Mutating a minibinder against 4-hydroxybenzoyl-CoA thioesterase

The target is 4-hydroxybenzoyl-CoA thioesterase from Methylacidimicrobium.

Target sequence: MIDLPPEPRIRTRVKVFYFDTDAAGVVHNVAYLRLVEVGRSELAEKLGWSLAEMGKSGIVPVLARTEIDYRKPARLGEALLIESSLTRLERVRFVIETSIRKEDEYETLVYCRQTLVTIRISDGRPQAVPESWVRAYPHLRAVRNDSKTKSDS

Starting binder sequence: GIELTKLRLTFVETGEEIVVRVPTSDYEEFAAEVADEGEAVIVVLVINDPDYDLDLVYNKLNGKYYAAAGNESFEVTVEKL

Structure prediction before any mutation:
Amino acid sequence: MIDLPPEPRIRTRVKVFYFDTDAAGVVHNVAYLRLVEVGRSELAEKLGWSLAEMGKSGIVPVLARTEIDYRKPARLGEALLIESSLTRLERVRFVIETSIRKEDEYETLVYCRQTLVTIRISDGRPQAVPESWVRAYPHLRAVRNDSKTKSDS
Amino acid sequence: GIELTKLRLTFVETGEEIVVRVPTSDYEEFAAEVADEGEAVIVVLVINDPDYDLDLVYNKLNGKYYAAAGNESFEVTVEKL
């Protein structure tokens, strides 16, 4: 069993390259979704759910919802820091929150919350989130008896 | 005042039926998302009924509903009562 980190979070440094920008050197809104996925993939690997593990188990996360706020633009040549965190665990669903900022600044340029569902590829059946995550991060479990109102935590 | 909606879940493999109660607003959001052509391929409704602790899941790719309880999931059909 892999020892999971005390915090289910990772920071990923990326540089803005030409292919993510428009002619004026401003990052396309859709390019931020690629950056979010980079951070989420790095986090998944750190938490023991690599592409190899997905292939072995046949269990994958499927994106159910993306909520994204574009607060300020990033530009060609800038170094960005992507912070990706597991913030909520449910039976078959989990939430990853991502903030993107310039490396040396505190201000969030883009914030994203993604909800993912754990699915077995072979038949599409929902699966429980990884048991190791539940054991390591019990504080991320959703409150029981609150099916209508999910607190932002 | 919370209005409740009753759902009959029929387990496909066994024919067993249960009736669960959910806030009507939660069911309406779930049903709207199930019907939405443009988006999420998996829709989840958390059911926190006094008698049952399970999630209802709809997978748009295969058109099937599932009841997920504990570490198990079961194909069901769903009927609003």

All structures and binding effects described here are computed predictions, not laboratory measurements.

Round 1. Problem: What happens when the binder's loop residue Val41 is mutated to Gln? Solution: Predicted affinity is essentially unchanged. Valine only grazes the target's Val62 and glutamine makes no lasting contact, so little is lost or gained. The starting design stays.

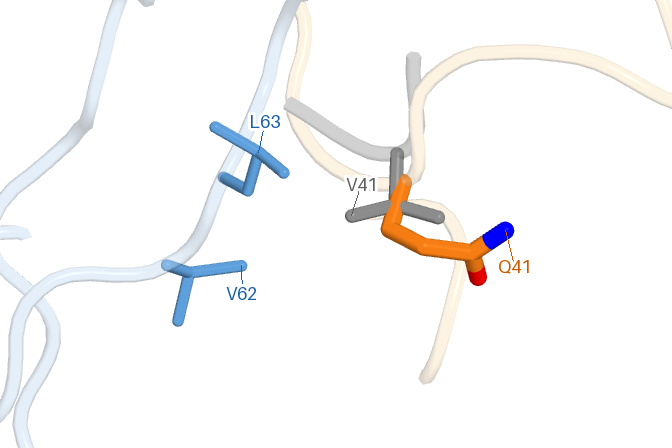
Val41 to Gln near the target's Val62 and Leu63, with the old side chain gray, the new one orange and target residues blue. Dashes in these pictures mark polar contacts in a single prediction; only those that persist from model to model count as bonds in the text.

Round 2. Problem: How does the binder fare with Asp53 to Glu, Val57 to Ser and Asn59 to Thr in strand 4, plus Ala69 to Leu in strand 5? Solution: Predicted affinity falls sharply, and no reliable complex emerges. On the target, Asp53 forms salt bridges with Arg91 and Arg144, Val57 rests against Pro126, Asn59 hydrogen-bonds to the Gly124 backbone, and Ala69 brushes Arg91. Disturbing several contacts together may be too much, but no single mutation can be blamed.

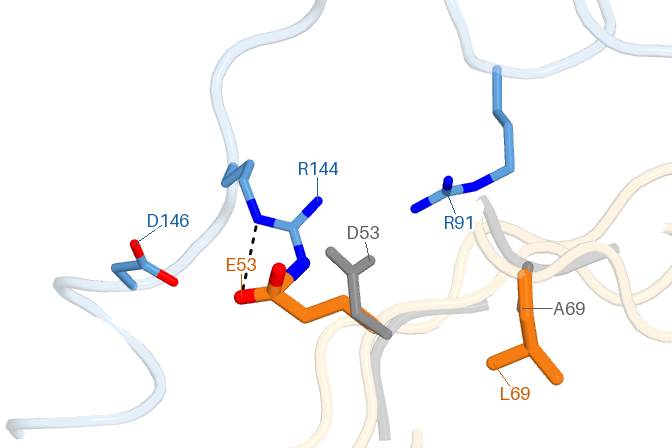
Asp53 to Glu and Ala69 to Leu, with the target's Arg91, Arg144 and Asp146.

Round 3. Problem: What does Asp26 to Leu, in the binder's helix, do? Solution: The modelled interface holds steady. Neither residue keeps contact with the target, which probably explains why exchanging a charge for a hydrophobic group matters little. The mutation is not kept.

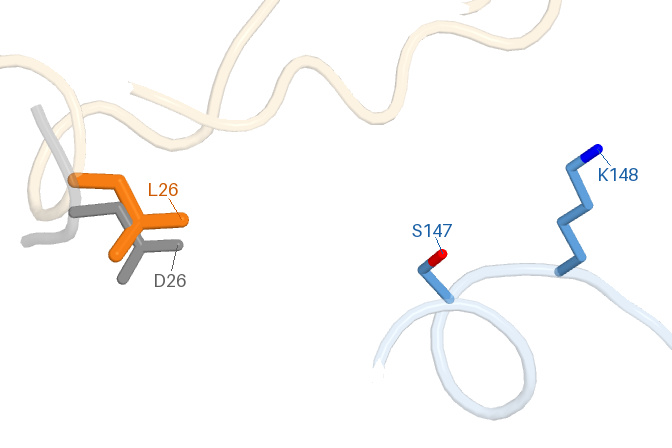
Asp26 to Leu, with the target's Ser147 and Lys148.

Round 4. Problem: What if the binder takes Asp26 to Phe along with Leu54 to Lys in strand 4? Solution: The pair is computed to be strongly unfavorable, leaving the binder's placement uncertain. Asp26 makes no lasting contact, while Leu54 lightly touches the target's Arg91. A lysine there might repel the arginine, though that mutation is not tested alone.

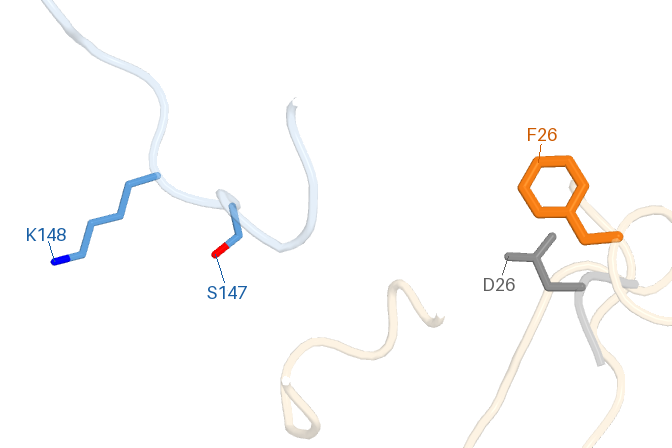
Asp26 to Phe, with the target's Ser147 and Lys148.

Round 5. Problem: What follows from Ile42 to Ala in the binder's strand 3? Solution: Predicted affinity rises. Isoleucine packs against the target's Val62, Val117 and Ile119. Alanine keeps only Val117 of these, but its backbone now hydrogen-bonds with that of the target's Leu63. The binder's Val41 also pairs with the Leu63 backbone and settles against the target's Val62. The smaller side chain seems to let the main chains approach each other. This becomes the best design so far.

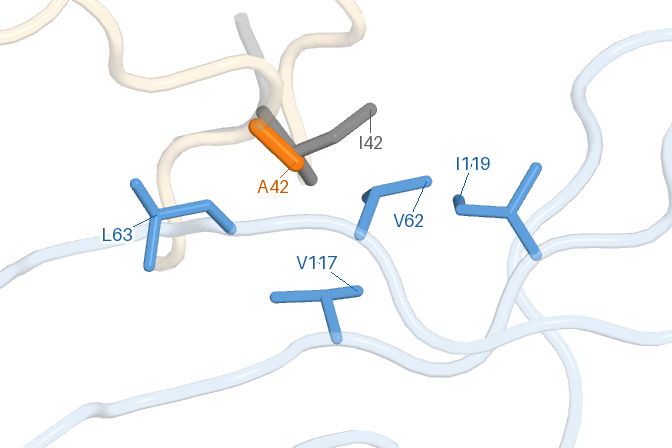
Ile42 to Ala, with the target's Val62, Leu63, Val117 and Ile119.

Round 6. Problem: With Ala42 in place, what comes of the binder mutations Val41 to Gln and, in strand 5, Ala68 to Trp? Solution: The modelled interface improves. Gln41 preserves valine's contacts. Ala68 offered a backbone hydrogen bond to the target's Arg91, whereas tryptophan spreads across Arg91, Val92, Pro126, Gln127 and Ala128. The binder's Glu33 gains a salt bridge to the target's Arg65, while its Glu13 loses one to Arg125, and its Asp53 and Asp55 lose some contact with Arg91. The broad ring is a plausible source of the gain, but is not isolated. Both mutations carry forward.

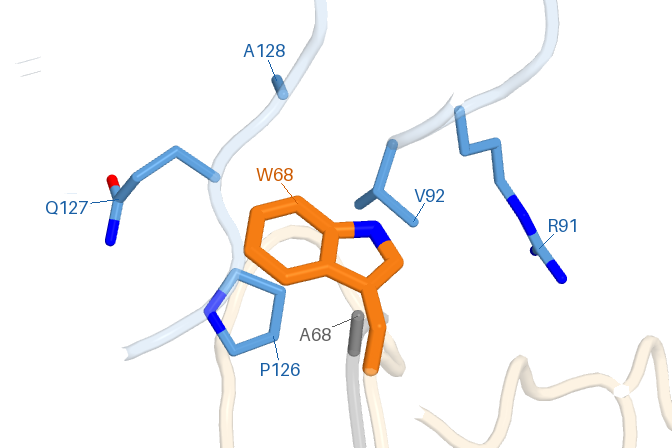
Ala68 to Trp, with the target's Arg91, Val92, Pro126, Gln127 and Ala128.

Round 7. Problem: What is the effect of Ala42 to Lys in the binder? Solution: It is predicted to diminish binding greatly, with no dependable binding position. Alanine sits against the target's Val117 and pairs with the Leu63 backbone. A long, charged side chain probably fits poorly in this tight, hydrophobic spot.

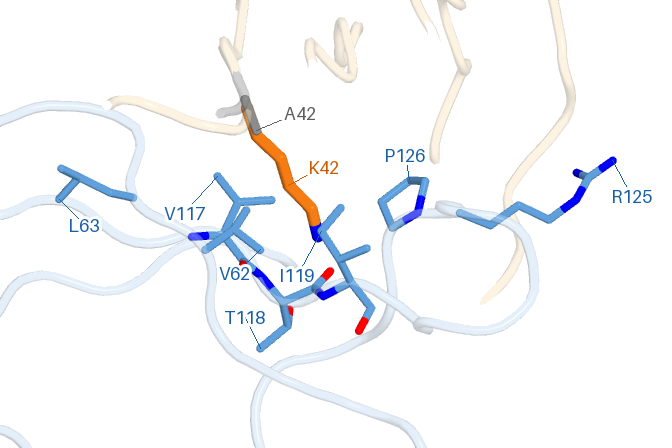
Ala42 to Lys, overlaid on the earlier design's pose, with the target's Val62, Leu63, Val117 and Ile119.

Round 8. Problem: How do Tyr66 to Asp and Phe74 to Trp, in the binder's strands 5 and 6, turn out? Solution: Predicted affinity is far lower, and the complex is uncertain. Tyr66 hydrogen-bonds to the backbone of the target's Asp123 and lies along Gly124, Arg125 and Pro126, while Phe74 only skims Arg125. Aspartate lacks tyrosine's reach and flat surface, making it the likelier cause, though unproven.

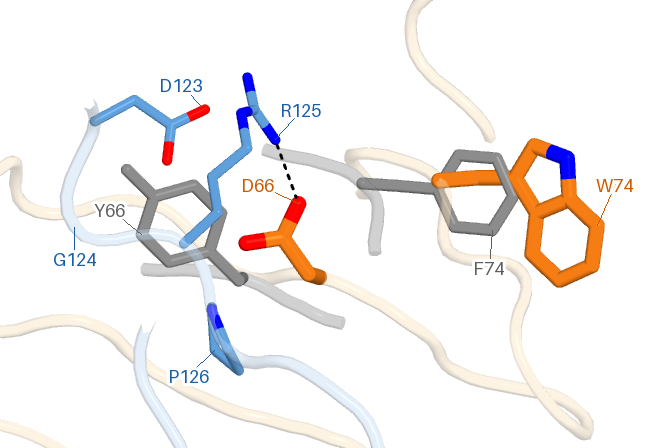
Tyr66 to Asp and Phe74 to Trp, with the target's Asp123 to Pro126.

Round 9. Problem: What about Leu54 to Trp with Tyr66 to Gln in the binder? Solution: The modelled interface deteriorates severely, and no trustworthy pose is found. Leu54 lightly touches the target's Arg91 and Arg144, where tryptophan could be crowded. Gln66 can form hydrogen bonds but has no ring to lay on the target's Gly124 to Pro126. Either change could be responsible.

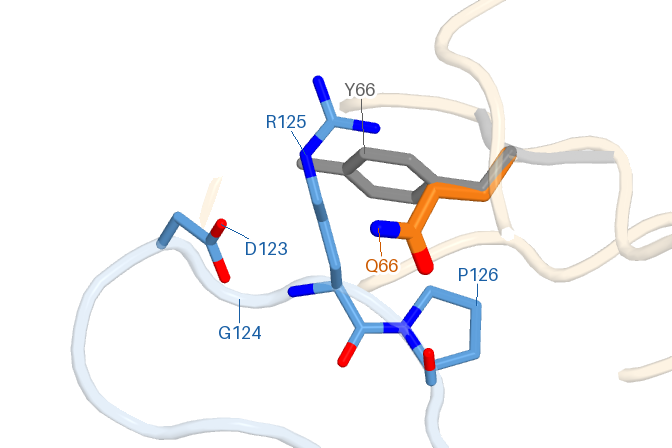
Tyr66 to Gln, overlaid on the earlier design's pose, with the target's Asp123 to Pro126.

Round 10. Problem: What results from the binder mutations Glu33 to Asp in the helix, Asp51 to Glu in a loop, Tyr66 to Asp and Phe74 to Tyr? Solution: Predicted affinity falls steeply, and the binder cannot be placed reliably. Asp51 and Phe74 have little or no target contact. Shortening Glu33 may break its salt bridge to the target's Arg65, but the loss of Tyr66, shared with rounds 8 and 9, is the stronger suspect.

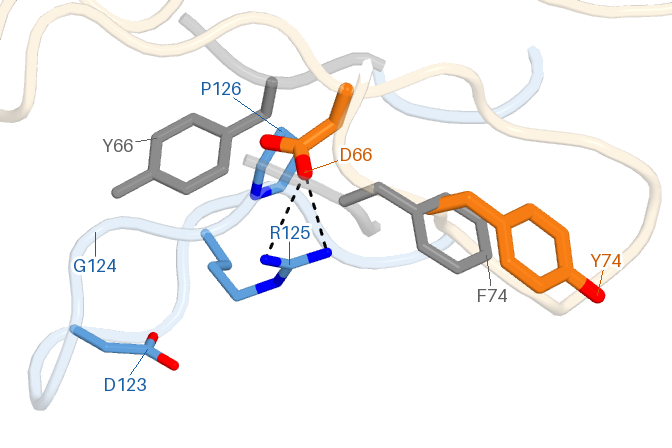
Tyr66 to Asp and Phe74 to Tyr, with the target's Asp123 to Pro126.

Round 11. Problem: How does the binder respond to Ala42 to Leu, Val44 to Ala and Asn48 to Glu in strand 3, plus Asp51 to Trp? Solution: The set is computed to be highly unfavorable, with no credible docking. On the target, Ala42 meets Leu63 and Val117, Val44 packs against Arg93 and Val117, and Asn48 touches Asn145; Asp51 has no lasting partner. Crowding at binder position 42 and lost packing at 44 are both possible causes.

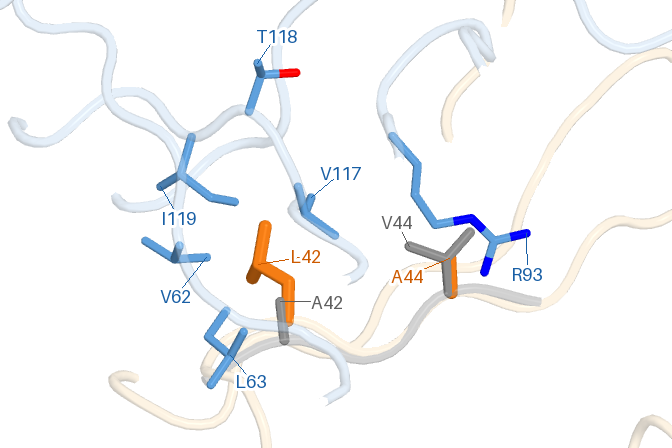
Ala42 to Leu and Val44 to Ala, overlaid on the earlier design's pose, with the target's Val62, Leu63, Arg93 and Val117.

Round 12. Problem: What do Gln41 to Lys and, in strand 3, Ile47 to Tyr do for the binder? Solution: Predicted affinity is lower. Lys41 retains the contacts with the target's Val62 and Leu63, but Tyr47 loses isoleucine's backbone hydrogen bond to the target's Arg144. The binder's Asp55 also loses its salt bridge to Arg144, while gaining packing against Arg91. A looser hold on Arg144 may explain the decline.

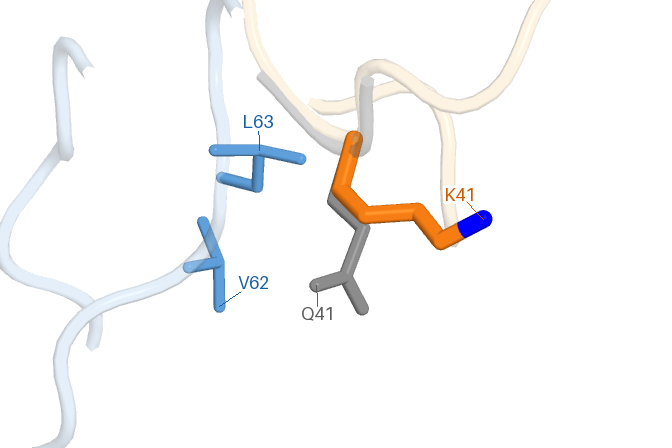
Gln41 to Lys, with the target's Val62 and Leu63.

Round 13. Problem: What happens with Ala42 to Phe and Asp51 to Glu in the binder? Solution: The pair is predicted to diminish binding drastically, and the pose becomes unreliable. Asp51 makes no lasting contact, so suspicion falls on the phenyl ring, which may be too bulky where alanine meets the target's Leu63 and Val117.

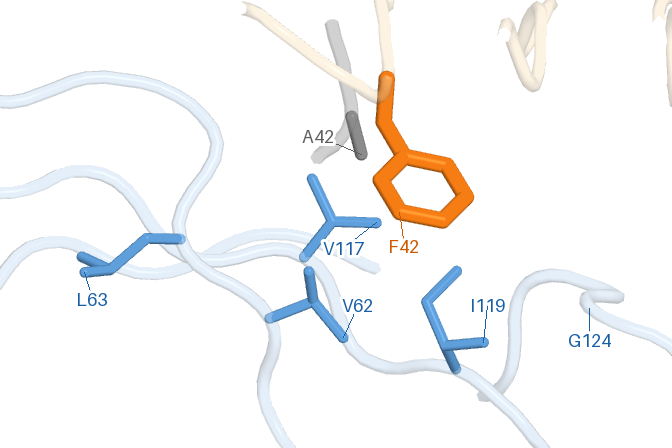
Ala42 to Phe, with the target's Val62, Leu63, Val117 and Ile119.

Round 14. Problem: What does the binder mutation Tyr66 to Arg do by itself? Solution: Predicted affinity falls a long way, and no convincing complex forms. Arginine is long and donates hydrogen bonds, but apparently cannot replace the ring and hydroxyl that fit the target's Asp123 to Pro126. Repulsion from Arg125 may contribute, although lost tyrosine contacts better fit the Asp and Gln variants too.

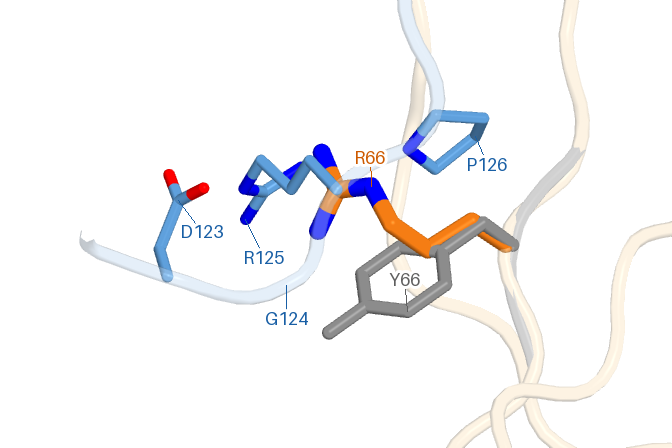
Tyr66 to Arg, overlaid on the earlier design's pose, with the target's Asp123 to Pro126.

Round 15. Problem: How does the binder fare with Ala42 to Ile, Leu54 to Asp, Val57 to Tyr and, in strand 6, Glu75 to Met? Solution: Predicted affinity is much lower. Ile42 regains packing against the target's Val62 and Ile119 but loses the Leu63 backbone bond. Asp54 forms salt bridges with the target's Arg91 and Arg144, Tyr57 adds Val92 to its Pro126 contact, and Met75 gives up a faint touch on Arg125. Meanwhile the binder's Gln41, Asp53 and Trp68 lose contacts with the target's Val62, Arg91 and Pro126, respectively. Reversing round 5 probably contributes, but these mixed changes do not fully explain so large a drop.

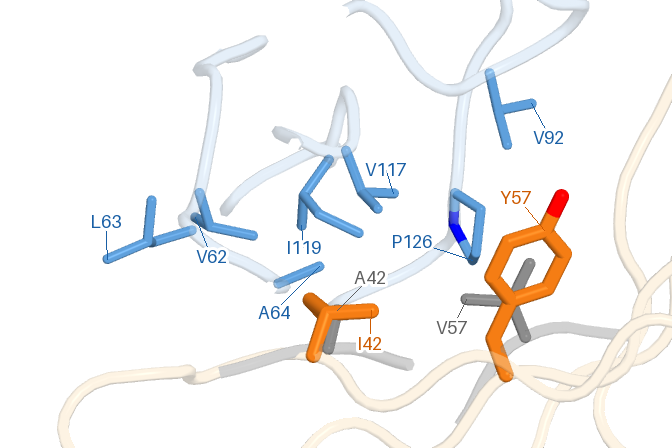
Ala42 to Ile and Val57 to Tyr, with the target's Val62, Leu63, Val92, Val117, Ile119 and Pro126.

Round 16. Problem: What comes of Val44 to Leu and Trp68 to Leu in the binder? Solution: The modelled interface deteriorates badly, leaving the pose in doubt. Leucine may fit less well than Val44 against the target's Arg93 and Val117, and it offers less surface than Trp68 to the patch around Val92 and Pro126. The two effects cannot be separated.

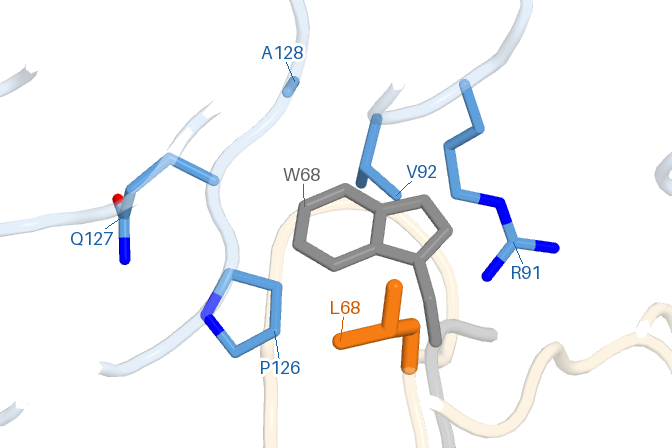
Trp68 to Leu, with the target's Arg91, Val92, Pro126, Gln127 and Ala128.

Round 17. Problem: What follows from the binder mutations Glu33 to Ile, Glu37 to Asp in a loop, Trp68 to Phe and Phe74 to Asp? Solution: Together they are predicted to boost binding. Phe68 covers the same target residues as tryptophan. Ile33 gives up the salt bridge to the target's Arg65, position 37 stays out of contact, and Asp74, like phenylalanine, only grazes the target's Arg125. The binder's Val44 gains packing against the target's Val92, its Ser73 against Arg125, and its Asp53 recovers a backbone hydrogen bond to Arg91. A smaller ring may allow closer seating, but credit belongs to the group. All four mutations enter the best design so far.

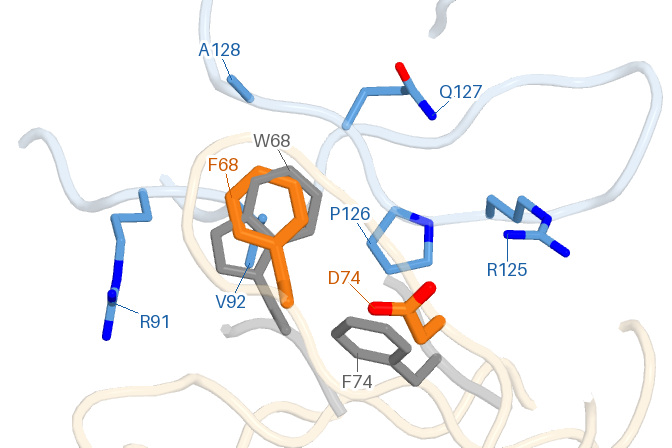
Trp68 to Phe and Phe74 to Asp, with the target's Arg91, Val92 and Arg125 to Ala128.

Round 18. Problem: What is the effect of Pro50 to Glu in a binder loop? Solution: Predicted affinity stays about level. Neither residue keeps contact with the target, and packing against the target's Val92 merely passes from the binder's Val44 to its Asp55. Pro50 stays.

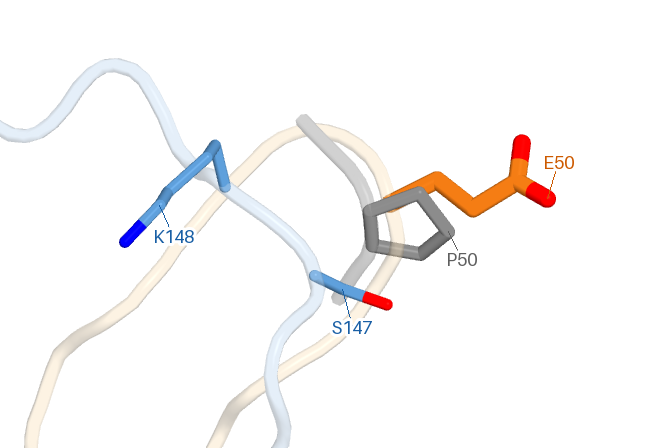
Pro50 to Glu, with the target's Ser147 and Lys148.

Round 19. Problem: What does Glu39 to Asp, in a binder loop, do? Solution: It is computed to be neutral. Glutamate has no lasting contact, while aspartate brushes the target's Leu63, against which the binder's Gln41 now also packs. These additions appear too small to matter, and Glu39 stays.

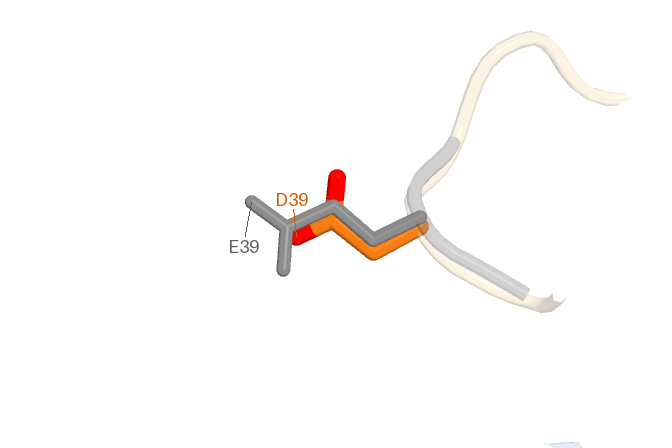
Glu39 to Asp, with no target residue close enough to be drawn.

The best design overall comes from round 17, and its predicted affinity is far higher than the starting design's, with a confidently modelled interface. It carries Glu33 to Ile, Glu37 to Asp, Val41 to Gln, Ile42 to Ala, Ala68 to Phe and Phe74 to Asp.

Final binder sequence: GIELTKLRLTFVETGEEIVVRVPTSDYEEFAAIVADDGEAQAVVLVINDPDYDLDLVYNKLNGKYYAFAGNESDEVTVEKL

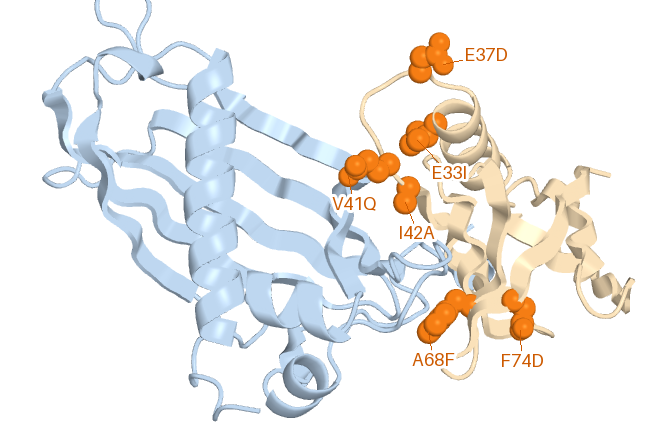
The whole final complex, with the target pale blue, the binder pale orange and side chains that differ from the start as orange spheres.

The predictions favor a small side chain at binder position 42, against the target's Val117, which seems to let position 41 pair with the Leu63 backbone. They favor Tyr66 along the target's Asp123 to Pro126, and an aromatic ring at binder position 68, between the target's Arg91 and Val92 and its Pro126 to Ala128.

The best design also keeps the compact, hydrophobic Val44 and Val57 against the target's Val117 and Pro126, and the acidic Asp53 and Asp55 facing its Arg91 and Arg144. The binder's polar Asn59, Asn62 and Ser73 hydrogen-bond to the target's backbone between Asp123 and Pro126, and its Ile47 backbone holds Arg144. These roles rest mainly on modelled contacts, since none of these positions is mutated alone.

The predictions argue against bulk or charge at binder position 42, against replacing Tyr66, and against loosening the contacts with the target's Arg91 and Arg144. Single mutations at binder positions 26, 39 and 50, which have little or no contact with the target, bring no predicted gain.